The binder covered a patch of a Microbacteriaceae thioesterase where exposed strands meet neighbouring loops, a surface mixing hydrophobic side chains, charged groups and open backbone.

Target sequence: MNSSRRPFATRWNDNDVFGHLNNTVYYTAMDTTITSWLITNGHFDIETSETLAFCVSSSCRFIEPASFPDTLEVVLRAGKVGTTSIVWALDLFRTSDGLQVAAGEFVHVFVGRDTKRPVPIPATLREAVEAELVG

The starting binder was a nanobody (VHH), numbered sequentially along its chain rather than by an antibody scheme.

Starting sequence: EVQLVESGGGLVQAGGSLRLSCAASGRISDDYSMGWFRQAPGKERTFVARIYLSNGIQYYADSVKGRFTISRDNAKNTVYLQMNSLKPEDTAIYYCAARDNSGGYGSEDYWGQGTQVTVSS

Every structure and change in binding described here came from a model's prediction of the interface, and none was measured.

## Step 1: Y52F

The binder's Y52, in CDR2, lay against target F93, G98 and Q100 and hydrogen-bonded to the backbone of the last two. As a variant of the starting design, Y52F was predicted to be a far weaker binder, and it was dropped. The model could not place it reliably. Keeping the ring without its hydroxyl may have left the target's polar backbone covered but unpartnered.

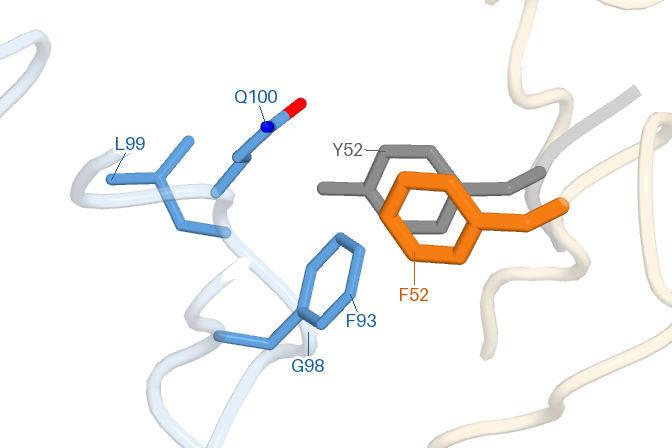
Y52F beside target F93, G98 and Q100, with the old side chain in gray, the new one in orange and target residues in blue. Only one of the repeated predictions is pictured each time, with dashes for its possible hydrogen bonds; the text counts only contacts that most of the models share.

## Step 2: Y59E

Another CDR2 tyrosine, Y59, hydrogen-bonded to target E73 and rested on E73, F93, T95 and G98. Predicted binding of the Y59E variant was severely impaired, with no dependable structure to inspect. Glutamate probably cost the ring's packing while bringing a negative charge up to E73.

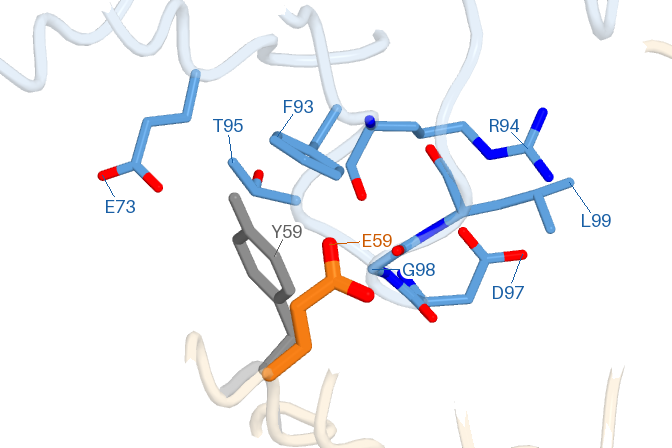
Y59E with target E73, F93, T95 and G98.

## Step 3: Y59N

The binder was next altered by Y59N, replacing the same ring over target E73 and F93. Its modelled grip loosened sharply, and its position became uncertain. Asparagine is neutral, so charge repulsion could not be the whole story here. It was likely too short and polar to stand in for tyrosine.

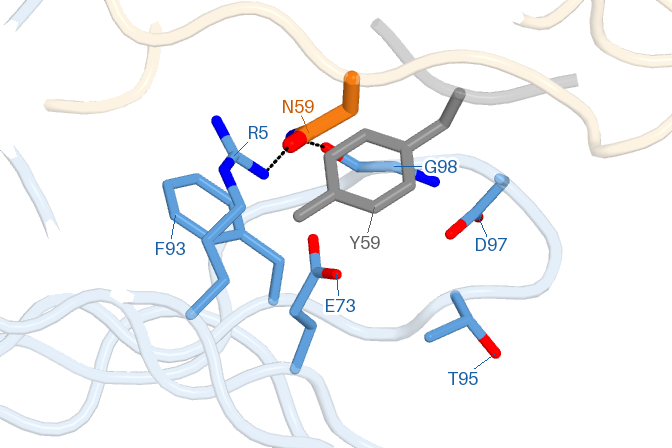
Y59N with target E73, F93, T95 and G98.

## Step 4: G103D

G103, in the binder's CDR3, only grazed target R61. The predicted outcome of G103D was a large loss of affinity, and no credible complex emerged. An aspartate near an arginine looks attractive, but the loop may have needed glycine's small size or backbone freedom.

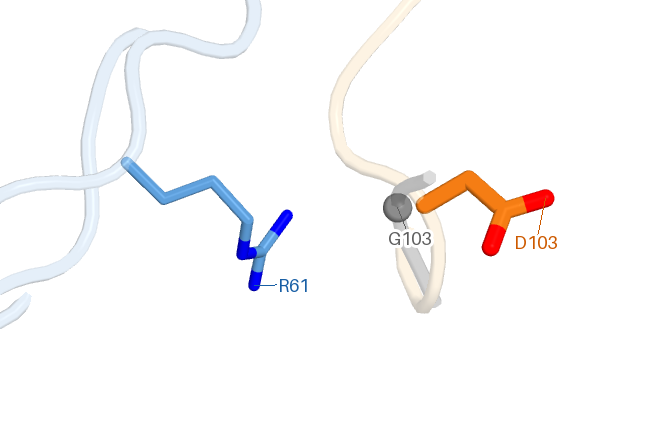
G103D next to target R61.

## Step 5: N55Y

N55, in CDR2, had no lasting contact with the target. For predicted binding, N55Y was highly beneficial, and it became the running best. The tyrosine settled against target M1, V75, R77 and D91 and hydrogen-bonded to D91, while the binder's R50 lost its packing on target G98. A ring with a polar tip plausibly suited this mixed patch, covering its nonpolar parts while pairing with the acid.

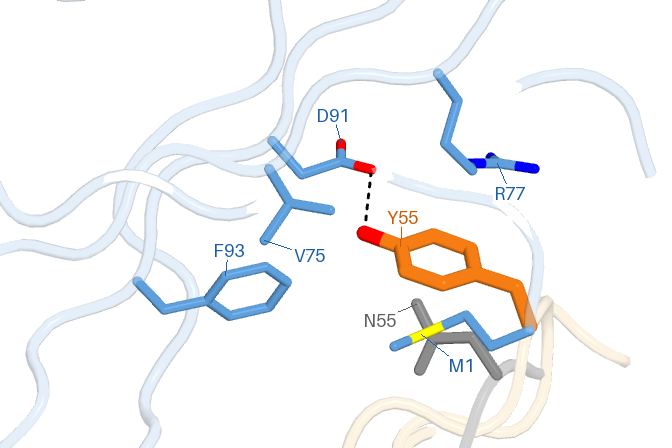
N55Y among target M1, V75, R77, D91 and F93.

## Step 6: Y59R

In the new running best, Y59 still bonded to target E73 and lay on F93 and G98. The Y59R variant was predicted to be a much weaker binder, with no trustworthy placement. Arginine could in principle pair with E73, but its flexible chain was probably a poor substitute for a flat ring.

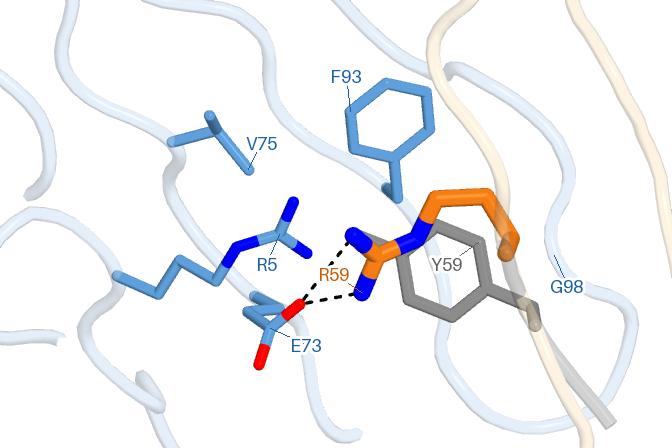
Y59R with target R5, E73, F93 and G98.

## Step 7: R50N and Y105M

The binder's R50, in CDR2, hydrogen-bonded to the backbone of target D97 and touched L99, while Y105, in CDR3, leaned on target P65. With R50N and Y105M together, computed binding was badly impaired, and the model found no convincing arrangement. Asparagine may have fallen short of D97, but the two effects could not be separated.

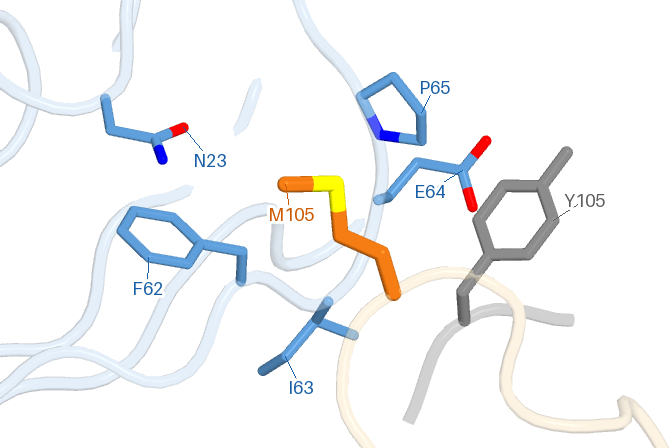
Y105M, one of the two swaps, near target F62, E64 and P65.

## Step 8: Y59V

The swap Y59V put a small hydrophobic side chain where the ring met target E73, F93 and G98. The predicted grip loosened, plainly though less than with the earlier swaps here. Valine still touched F93 and G98 but lost E73. Contacts shifted elsewhere too, with the binder's Y55 losing its bond to target D91. Hydrophobic packing seemed to do only part of tyrosine's job.

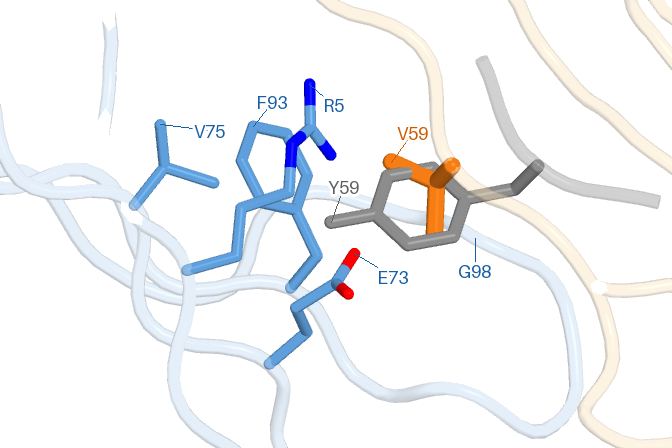
Y59V with target E73, F93 and G98.

## Step 9: Y105L

Y105L, made alone, replaced the CDR3 ring resting on target P65. The prediction was essentially no change in affinity, so the running best stayed. Leucine merely brushed target E64 and P65, and the binder's N101 lost a backbone hydrogen bond to target R61. The ring appeared dispensable, which pointed toward R50N as the problem in step 7 without proving it.

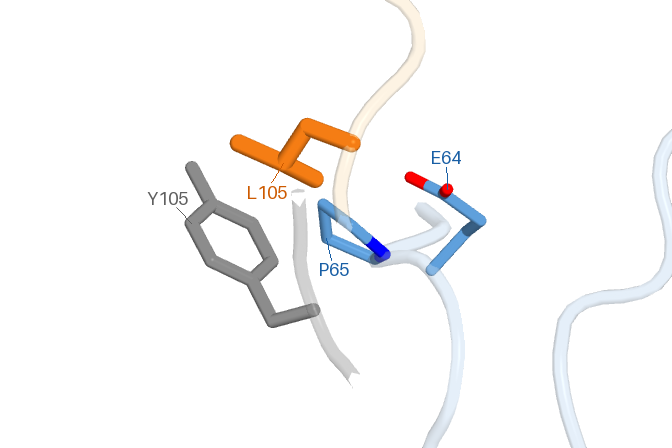
Y105L beside target E64 and P65.

## Step 10: D30S and S107A

D30, in CDR1, made no persistent target contact, and S107, in CDR3, only skimmed target E64. For predicted binding, the pair D30S and S107A was beneficial, and both were carried forward. Neither new residue gained a contact, and the binder's Y55 lost its packing on target D91 while keeping the hydrogen bond. The contacts did not explain the gain, and neither swap could be credited alone.

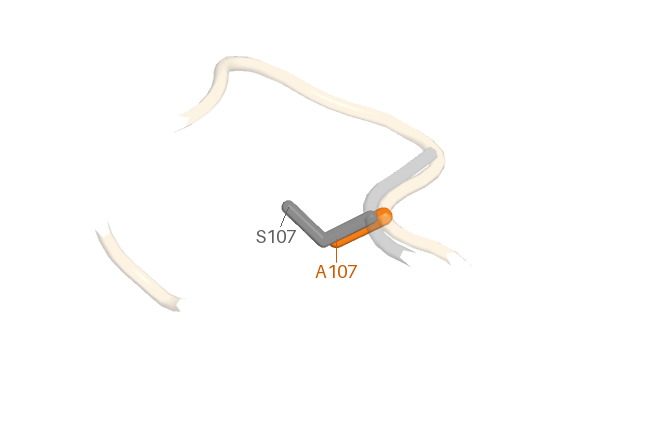
S107A, one of the two swaps, with no target residue close enough to draw.

## Step 11: S54R

S54, in CDR2, had no regular partner on the target. As a variant of the running best, S54R was predicted to bind about equally well, and it was not kept. The arginine found no partner either, which may explain the flat result, although neighbouring Y55 lost its contacts with target M1 and V75 and its bond to D91.

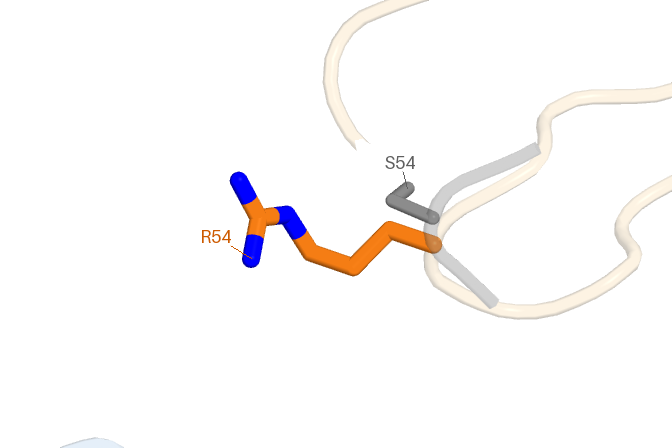
S54R, with no target residue within drawing range.

## Step 12: Y55F and Y59E

This step changed two binder tyrosines: Y55, which lay on target M1, V75 and R77 and bonded to D91, and Y59, which bonded to E73 and covered F93. Modelled binding of the Y55F and Y59E variant was heavily impaired, leaving no reliable complex. Y59E had already done similar damage alone, so the value of the Y55 hydroxyl remained unknown.

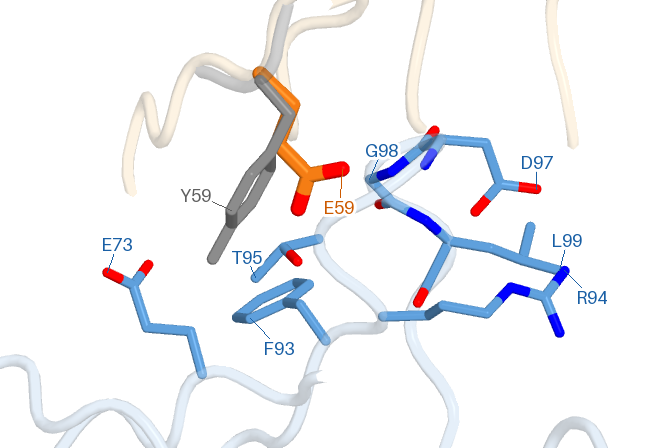
Y59E, one of the two swaps, with target E73, F93, T95 and G98.

## Step 13: Y59D

The binder was altered by Y59D, again at the ring contacting target E73, F93 and G98. Its predicted grip was greatly loosened, and the model could not settle on a position. Like glutamate, aspartate probably combined lost packing with an unwelcome charge near E73 and D97.

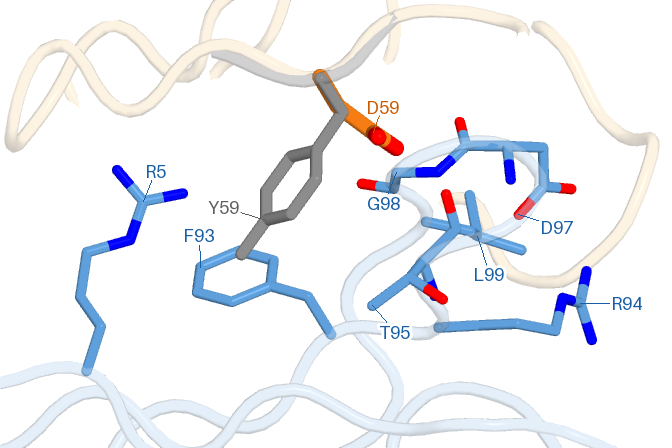
Y59D with target F93, T95, D97 and G98.

## Step 14: Y52I

Y52I removed the binder ring that touched target F93, G98 and Q100 and bonded to their loop's backbone. The predicted outcome was a gain of affinity, and this became the running best. Isoleucine touched only F93. Nearby, the binder's S54 formed a backbone hydrogen bond with target M1, and Y55 reached target S3 and bonded to R77, though I57 lost some packing.

The hydrogen bonds of Y52 were therefore not essential in this design. Perhaps isoleucine, smaller than the phenylalanine of step 1, left the polar backbone uncovered and let CDR2 resettle. The comparison was imperfect, since Y55 and the step 10 swaps had arrived in between.

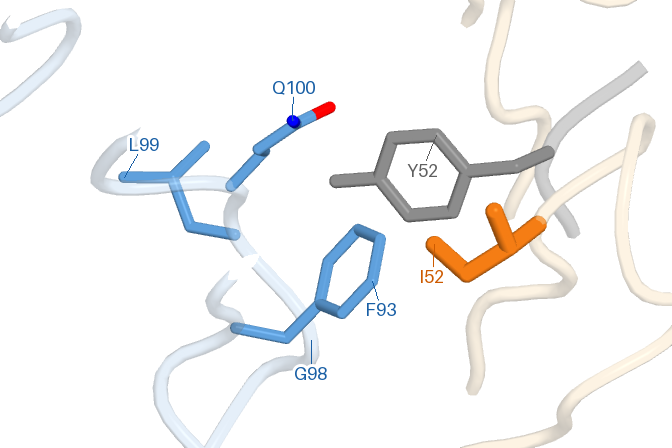
Y52I with target F93, G98 and Q100.

## Step 15: S54R

S54R came up again, now with the serine's backbone bonded to that of target M1. For predicted binding, it was beneficial, and it was kept. The arginine lay against target M1 and R77, despite sharing a positive charge with the latter, and the binder's Y105 gained a backbone hydrogen bond with target F62. Y52I, the only difference from step 11, had likely brought this position close enough for a long side chain to pack.

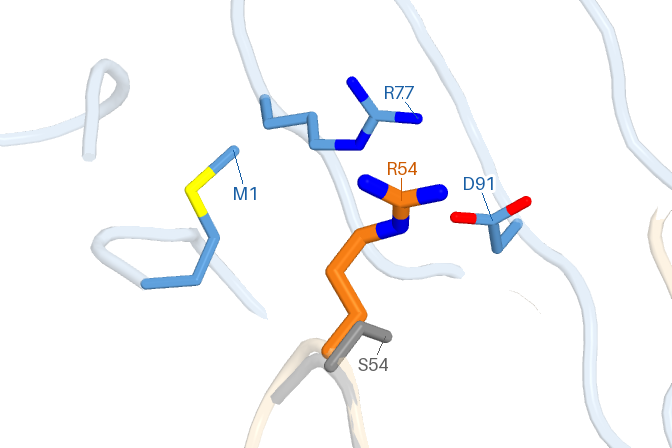
S54R with target M1, R77 and D91.

## What this target wants

The best design overall carried D30S, Y52I, S54R, N55Y and S107A. It was predicted to bind far better than the start, through a confidently modelled interface.

Final sequence: EVQLVESGGGLVQAGGSLRLSCAASGRISSDYSMGWFRQAPGKERTFVARIILRYGIQYYADSVKGRFTISRDNAKNTVYLQMNSLKPEDTAIYYCAARDNSGGYGAEDYWGQGTQVTVSS

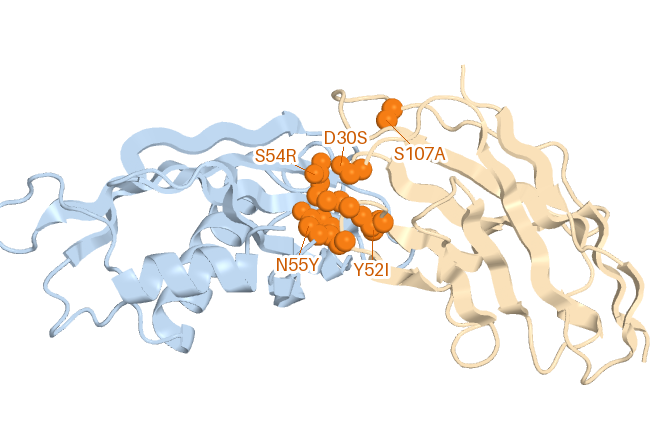
The final complex, with the target in pale blue, the binder in pale orange and side chains that differ from the start as orange spheres.

The predictions favored an interface built on two CDR2 tyrosines. Binder position 55 did well with a polar-tipped ring spanning target M1, V75, R77, D91 and F93. Position 59 preferred tyrosine, covering target F93 and bonding to E73, over every acidic, basic, small polar or aliphatic replacement tried. Position 52 accepted a compact hydrophobic side chain against F93, and only with that in place did arginine at 54 help.

Around this core, the models kept binder R50 on the backbone of target D97, binder R99 in a salt bridge with target E64, and the CDR3 backbone along target R61 and F62. Position 105 tolerated leucine. The predictions argued against replacing Y59, putting aspartate at 103, using phenylalanine at 52 in the starting design, or combining R50N with Y105M.